Designing a minibinder against an NlpC/P60 domain-containing protein from Hyphomicrobiales

Target sequence: MPDRLSAWQLEAFSRLIGAPYDPENRAPGFHCWGAFCAAQEILGRAGFPEFVPDSMTNRARIAALTGHPERGRWREIAAPEHGCAVLMGRSSLPIHIGCWLAIDGGGVLHAVPGPGVVFETLSRLRLASWRCITFHLPV

Starting binder sequence: GNNFYYKLFEYLSKLNPKQREVFFKLLAKFLDKNGGNFSTAEAAKTLKKIFEAVISGKYDDDFDF

The predicted pose of the binder on its target:
Amino acid sequence: MPDRLSAWQLEAFSRLIGAPYDPENRAPGFHCWGAFCAAQEILGRAGFPEFVPDSMTNRARIAALTGHPERGRWREIAAPEHGCAVLMGRSSLPIHIGCWLAIDGGGVLHAVPGPGVVFETLSRLRLASWRCITFHLPV
Amino acid sequence: GNNFYYKLFEYLSKLNPKQREVFFKLLAKFLDKNGGNFSTAEAAKTLKKIFEAVISGKYDDDFDF
Repeated sequence: MPDRLSAWQLEAFSRLIGAPYDPENRAPGFHCWGAFCAAQEILGRAGFPEFVPDSMTNRARIAALTGHPERGRWREIAAPEHGCAVLMGRSSLPIHIGCWLAIDGGGVLHAVPGPGVVFETLSRLRLASWRCITFHLPV
Repeated sequence: GNNFYYKLFEYLSKLNPKQREVFFKLLAKFLDKNGGNFSTAEAAKTLKKIFEAVISGKYDDDFDF
């Protein structure tokens, strides 16, 4: 069932939806990296190191997402796969991250200022001006 | 097919915390009853039925899908 969730995963992801955005990643809220890690835990992957500082500038986000040692353990892939990381940028330099879920034809689970944790299609992300979107599998 | 999870998440976004807990209880009953097997059409009807019951307050322990 690579494009479907188990019953407990469905409930767990459903409980994430609508959680508030918090740039400090304080419960019950999430910043983008926090929501990505929570999604990975639901999918059975834990122990991602903290590499994106809380309350960071876009410059720091770019540095963390492109140059951090954990980033070197990820492999870029041409098409999204269930559970992969989705890096998003207004330019070629990423400032945002989400988790791909292969459900209902696919989409990105991510924490967004305003609505909080949402699940969005690539078409909706592109309309929101995410101009550079790339997919990555942790090795 | 292409709507079950998007509809689920849309309904959840419209509920306050108390309503979400009731929704989750009813959803869990649906999933237990069906063993996680359901057609897209049946799933969509069930989600709508649960959502309407939650927002109206018209449900009980015997809620029937």

All structures and binding effects here are computed estimates that only experiments could confirm.

Trial 1 mutates the binder's phenylalanine 4 to proline, tyrosine 5 to tryptophan, leucine 8 to methionine and arginine 20 to leucine. Predicted affinity decreases sharply, and no reliable pose emerges. The original Phe4, Tyr5 and Leu8 all rest on target Leu10. Proline lacks a backbone NH, so it may also disrupt position 4's hydrogen bond to target Asp104.

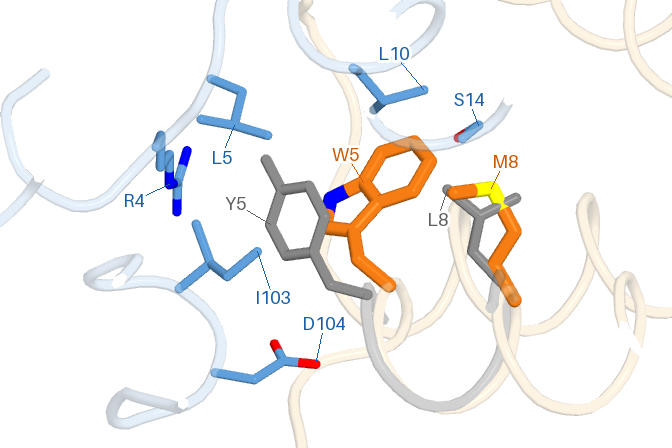
Tyrosine 5 to tryptophan and leucine 8 to methionine, overlaid on the earlier pose near target Leu10 and Ile103, with old side chains gray, new ones orange and target residues blue. Each close-up shows one of several predicted models, with close polar atoms joined by dashes; the discussion ignores those that don't recur across predictions.

Trial 2 changes phenylalanine 4 and phenylalanine 24 to asparagine, and tyrosine 5 and leucine 8 to glutamate. The set is predicted to be harmful. The binder's placement becomes uncertain, plausibly because polar groups replace its hydrophobic cover over target Leu10 and Ile103.

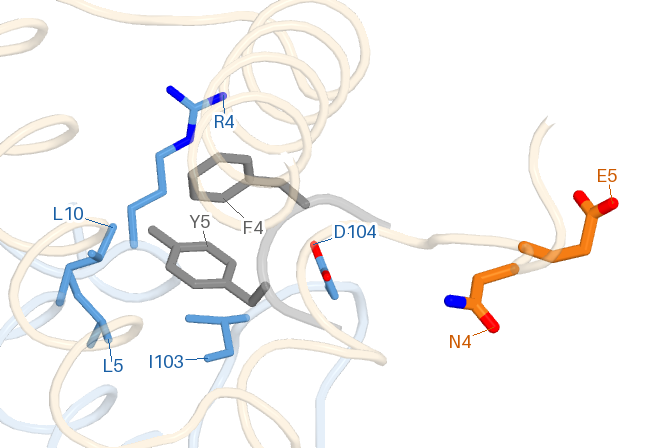
Tyrosine 5 to glutamate and phenylalanine 4 to asparagine, overlaid on the earlier pose near target Leu10 and Asp104.

Trial 3 changes only leucine 8 to isoleucine, and predicted affinity decreases. Leu8 lies against target Leu10, while the variant has no dependable pose. Isoleucine branches closer to the backbone, which may suit this helical position less well.

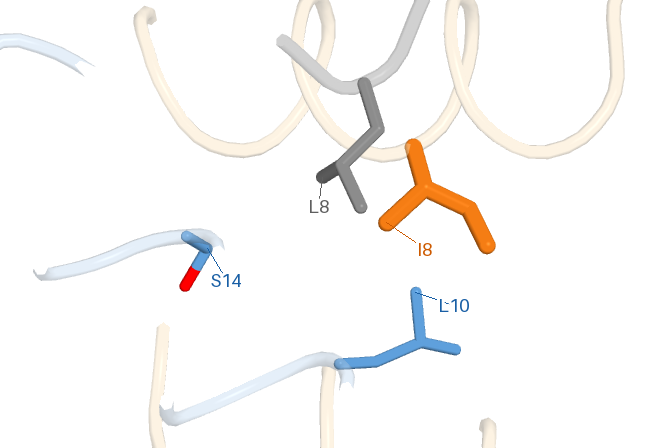
Leucine 8 to isoleucine, beside target Leu10 and Ser14.

Trial 4 combines asparagine 3 to glycine, tyrosine 6 to isoleucine, phenylalanine 9 to leucine and phenylalanine 24 to aspartate. Together they are predicted to be very harmful. The model cannot settle on a pose, perhaps because three aromatic rings disappear, two of them from target Phe119.

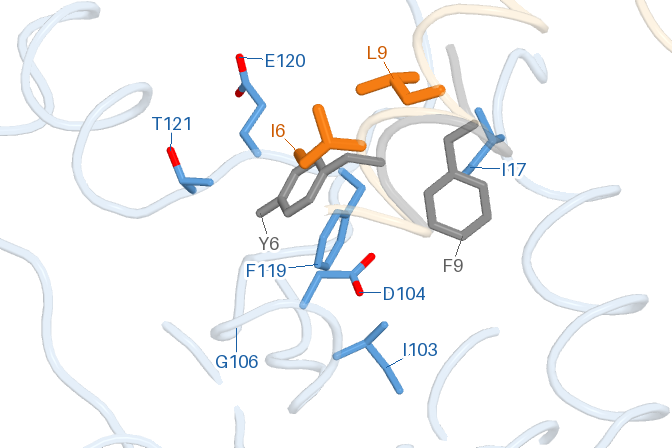
Tyrosine 6 to isoleucine and phenylalanine 9 to leucine, near target Ile17 and Phe119.

Trial 5 mutates arginine 20 to leucine, glutamate 21 to alanine, phenylalanine 24 to tyrosine and leucine 27 to methionine. A large decrease in affinity is predicted, with no trustworthy pose. The second helix gives up the side chains that hydrogen-bond to target Ile17's backbone and form a salt bridge with target Arg15, which may contribute.

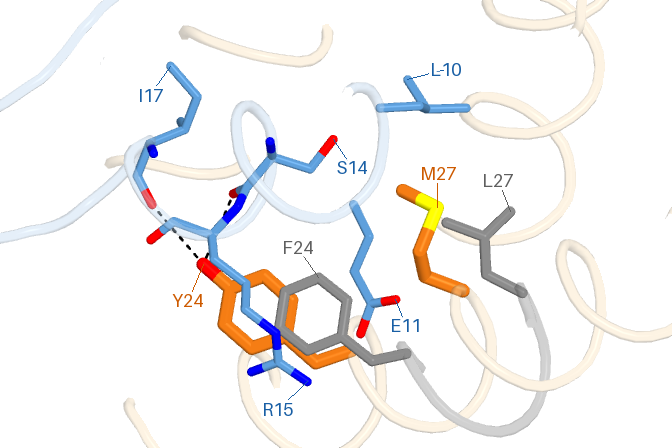
Phenylalanine 24 to tyrosine and leucine 27 to methionine, near target Leu10, Ser14 and Arg15.

Trial 6 makes tyrosine 5 to leucine, phenylalanine 9 to methionine, leucine 12 to phenylalanine and arginine 20 to leucine. These are predicted to be harmless, and the starting design remains the incumbent. The binder shifts: its Leu5 meets target Ile17 and Phe119, its Met9 target Val118 and Phe119, and its Phe12 target Ile17 and Gly18. This packing may offset hydrogen bonds lost at positions 5, 6 and 20.

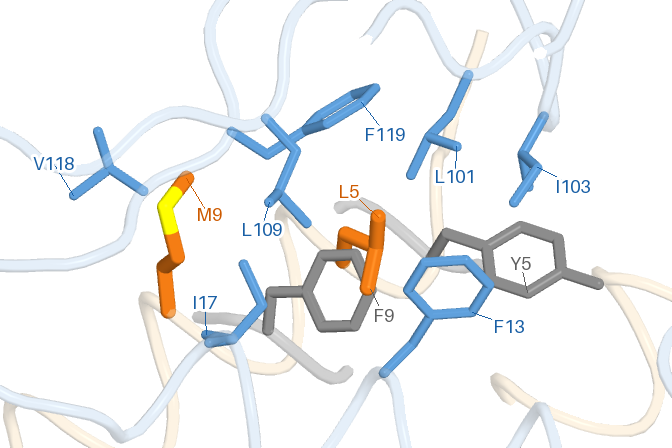
Tyrosine 5 to leucine and phenylalanine 9 to methionine, near target Ile17, Val118 and Phe119.

In trial 7, leucine 12 to lysine alone decreases predicted affinity greatly. Leu12 sits against target Ser14, and the variant cannot be placed reliably. A charge may be unwelcome so near target Arg15 and the hydrophobic Ile17.

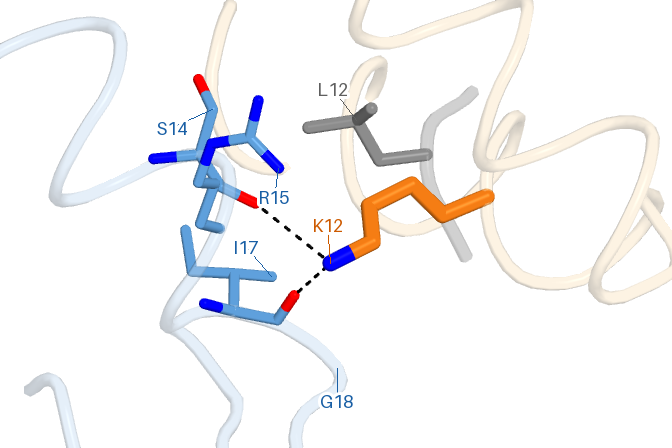
Leucine 12 to lysine, near target Ser14, Arg15 and Ile17.

Trial 8 introduces asparagine 2 to glutamate, phenylalanine 4 to tyrosine, tyrosine 5 to phenylalanine and serine 56 to alanine. The combination is predicted to be helpful and becomes the incumbent. In a shifted pose, binder Tyr4 adds a hydrogen bond to target Ser14. Binder Phe5, lacking the hydroxyl that bonded to target Leu5's backbone, nestles among target Leu10, Phe13, Ile17, Leu101, Ile103 and Phe119. Positions 2 and 56 make little or no contact, so the rings are the likelier contributors, though neither is tested alone.

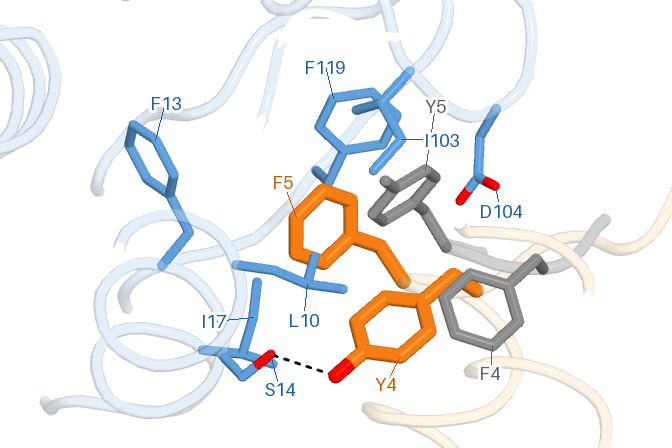
Tyrosine 5 to phenylalanine and phenylalanine 4 to tyrosine, among target Leu10, Phe13, Ser14 and Phe119.

Trial 9 changes threonine 40 to isoleucine. Predicted affinity increases, and the mutation is carried forward. This third-helix position trades a hydrogen bond with target Asp3 for packing against target Leu10 and Ile103. Covering those hydrophobic side chains appears to be worth more than the polar contact.

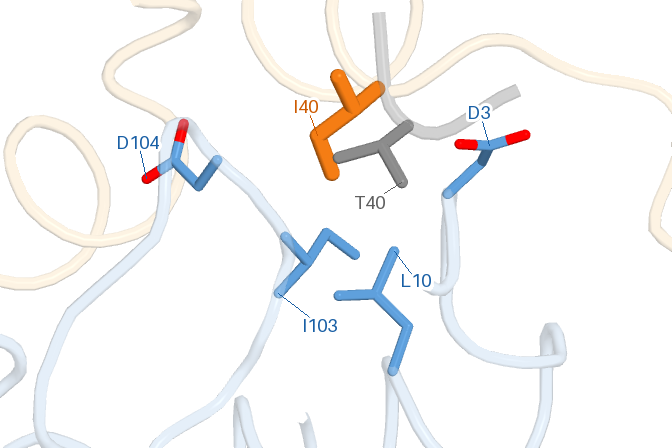
Threonine 40 to isoleucine, near target Asp3, Leu10 and Ile103.

Trial 10 mutates glutamate 2 to aspartate, phenylalanine 5 to methionine, leucine 8 to arginine and phenylalanine 38 to methionine. The result is predicted to be very harmful. The binder adopts a different pose, with its Met5 disengaged and its Arg8 leaving target Ser14 and Ile17 for a backbone hydrogen bond with target Asp104. That seems poor compensation for the lost hydrophobic anchor.

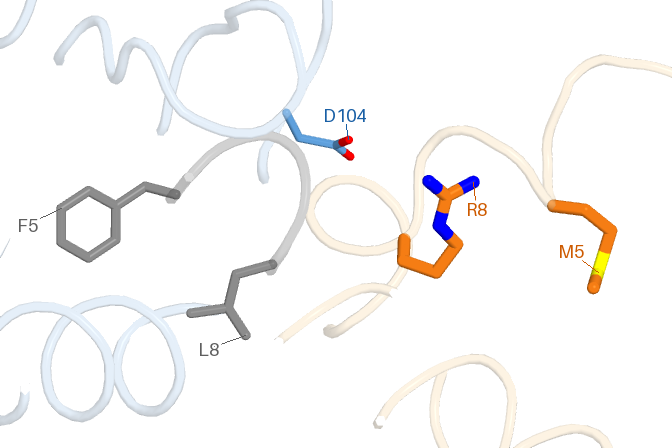
Phenylalanine 5 to methionine and leucine 8 to arginine near target Asp104, with the old binder overlaid on the new pose.

Trial 11 combines asparagine 3 to histidine, phenylalanine 9 to methionine, leucine 12 to glutamate and isoleucine 40 to leucine. Affinity is predicted to decrease. Binder Met9 reaches target Phe119 but abandons Ile17, Gly18 and Pro115. Binder Glu12 only grazes target Ile17, and binder Leu40 loses target Ile103. Thinner hydrophobic coverage is a likely cause.

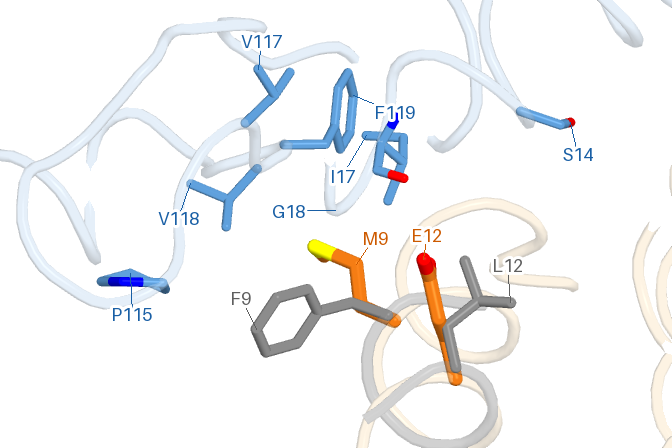
Phenylalanine 9 to methionine and leucine 12 to glutamate, near target Ile17, Gly18 and Val118.

Trial 12 makes asparagine 3 to leucine, tyrosine 6 to histidine, phenylalanine 9 to aspartate and glycine 36 to serine. Predicted affinity decreases steeply. Binder Asp9 forms a salt bridge with target Arg124, and binder His6 and Ser36 add backbone hydrogen bonds. However, positions 9 and 12 both leave target Ile17, suggesting that these polar gains cannot replace the packing.

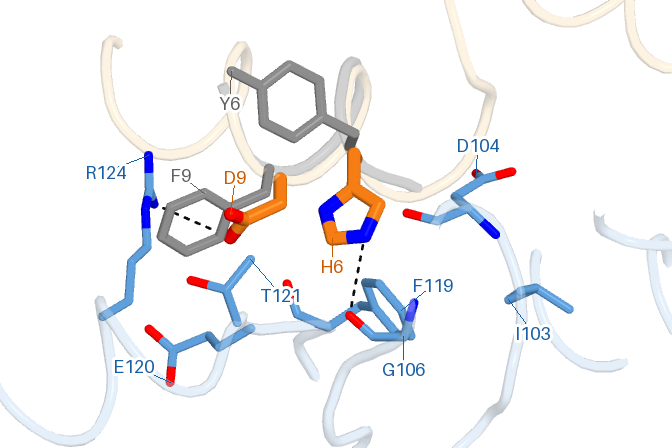
Phenylalanine 9 to aspartate and tyrosine 6 to histidine near target Phe119 and Arg124, with the old binder overlaid on the new pose.

Trial 13, asparagine 3 to glutamate, is predicted to be harmless but is not kept. Binder Glu2 and Glu3 gain backbone hydrogen bonds with target Asp104. Bringing like charges together might cancel the benefit, though the contacts do not settle this.

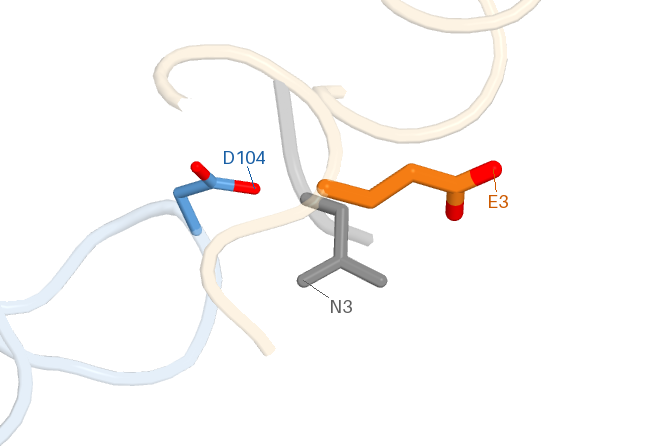
Asparagine 3 to glutamate, beside target Asp104.

With phenylalanine 9 to histidine in trial 14, predicted affinity is essentially unchanged, and the incumbent stays. The smaller ring loses target Gly18 and Pro115 but still lies against Ile17 and Val118, which is apparently enough.

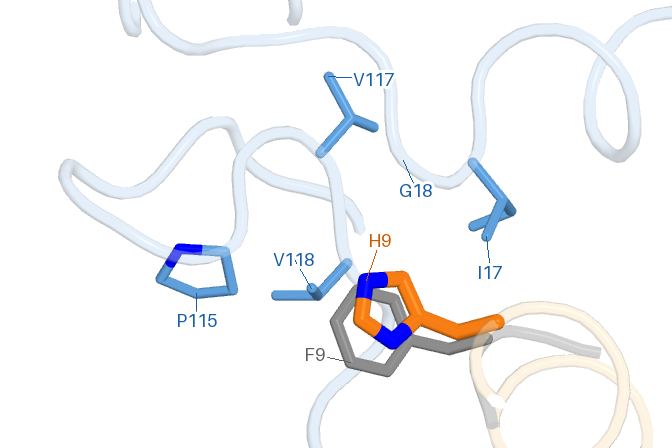
Phenylalanine 9 to histidine, near target Ile17, Pro115 and Val118.

Trial 15 changes glutamate 2 to aspartate, phenylalanine 24 to histidine, and both alanine 28 and leucine 31 to methionine. This is predicted to be harmful. Both methionines touch target Glu11, and Met31 also reaches target Leu10, but binder His24 loses target Ser14. That loss may matter, although the contacts offer no clear explanation.

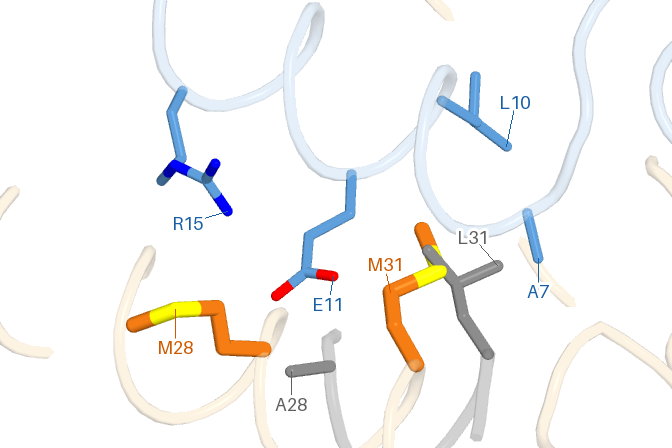
Leucine 31 to methionine and alanine 28 to methionine, near target Leu10 and Glu11.

Trial 16 mutates phenylalanine 5 to lysine, tyrosine 6 to phenylalanine, phenylalanine 24 to histidine and leucine 31 to phenylalanine. The modelled affinity decreases substantially. As the pose shifts, binder Lys5 leaves the interface, binder Phe6 moves onto target Leu10 and Ile103, and binder Tyr4 loses its contacts. The cost of burying a charge probably drives this rearrangement.

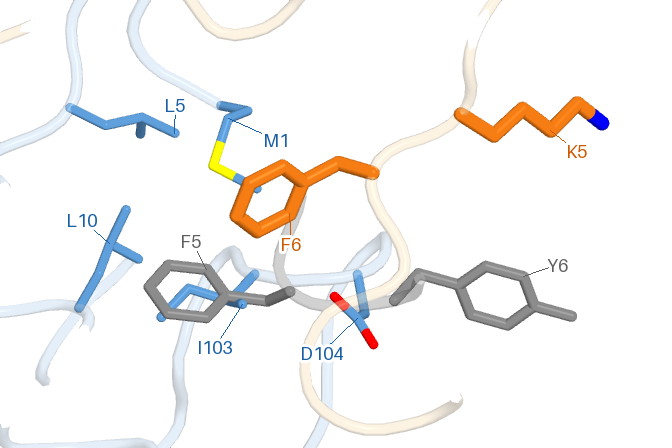
Phenylalanine 5 to lysine and tyrosine 6 to phenylalanine near target Leu10 and Ile103, with the old binder overlaid on the new pose.

Trial 17 introduces asparagine 3 to lysine, tyrosine 6 to aspartate, glutamate 10 to lysine and alanine 28 to histidine. Predicted affinity increases, making this the incumbent. Binder Lys3 now lies along target Asp104 and hydrogen-bonds to its backbone, while binder His28 hydrogen-bonds to target Glu11. Binder positions 6 and 10 remain peripheral. Donors beside two acidic residues plausibly help, but the credit cannot be divided.

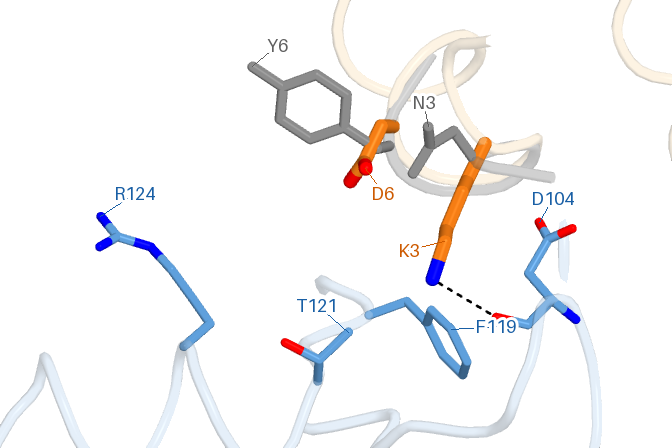
Tyrosine 6 to aspartate and asparagine 3 to lysine, near target Asp104 and Phe119.

Trial 18 makes lysine 3 to histidine, phenylalanine 5 to glutamate, leucine 8 to phenylalanine and phenylalanine 9 to glutamine. The set is predicted to be severely harmful. No convincing pose remains, probably because polar side chains replace both rings that pack against target Ile17.

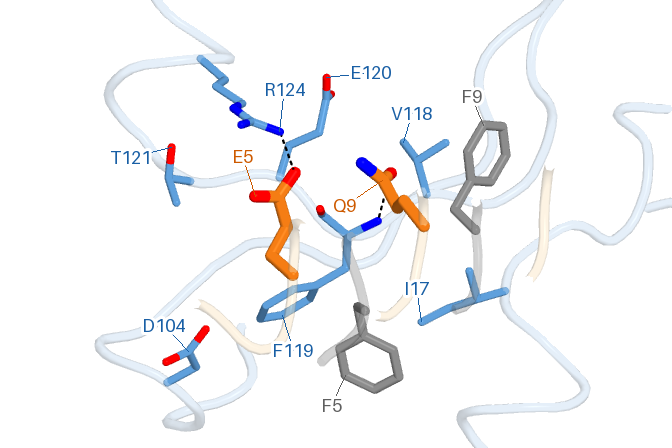
Phenylalanine 5 to glutamate and phenylalanine 9 to glutamine, near target Ile17, Val118 and Phe119.

Trial 19 combines lysine 3 to asparagine, phenylalanine 24 to tryptophan, histidine 28 to leucine and isoleucine 40 to serine. Predicted affinity decreases heavily, and the pose is unresolved. Serine is probably too small and polar to cover target Leu10 and Ile103, and the donors facing target Asp104 and Glu11 are replaced too.

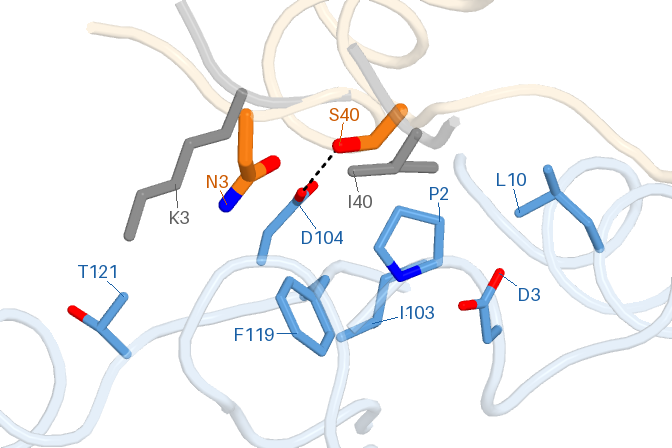
Isoleucine 40 to serine and lysine 3 to asparagine, near target Leu10, Ile103 and Asp104.

The best design is that of trial 17, which also carries the mutations from trials 8 and 9. It is predicted to bind far better than the start, with a confidently modelled interface.

Final binder sequence: GEKYFDKLFKYLSKLNPKQREVFFKLLHKFLDKNGGNFSIAEAAKTLKKIFEAVIAGKYDDDFDF

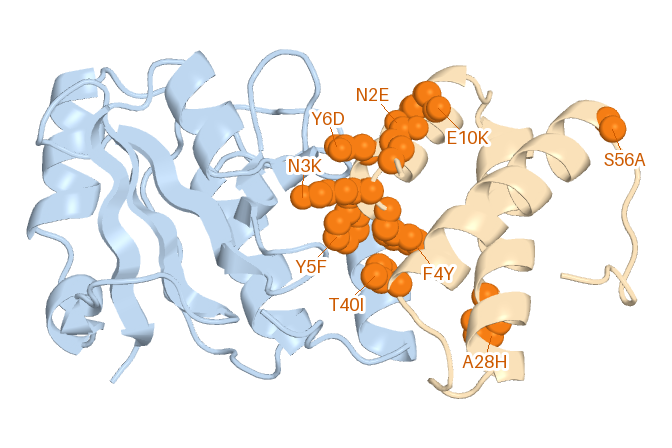
The final complex, with the target pale blue, the binder pale orange and side chains that differ from the start as orange spheres.

The predictions favor hydrophobic coverage of the target surface formed by Leu10, Phe13, Ile17, Ile103 and Phe119. On the binder, that means phenylalanine at 5, isoleucine at 40, leucine at 8, an uncharged hydrophobic residue at 12, and a ring such as phenylalanine or histidine at 9. Binder Phe24 against target Ser14 and Arg15 looks worth keeping, although it is only ever changed alongside other residues. Binder Leu31 and Phe38 complete the packing around target Ala7, Leu10 and Glu11.

Around this core, the predictions favor hydrogen-bond donors: binder Tyr4 toward target Ser14, binder Lys3 toward target Asp104 and binder His28 toward target Glu11. They disfavor isoleucine at 8, variants with charges at 5, 8, 9 or 12, and giving up hydrophobic packing for extra polar contacts.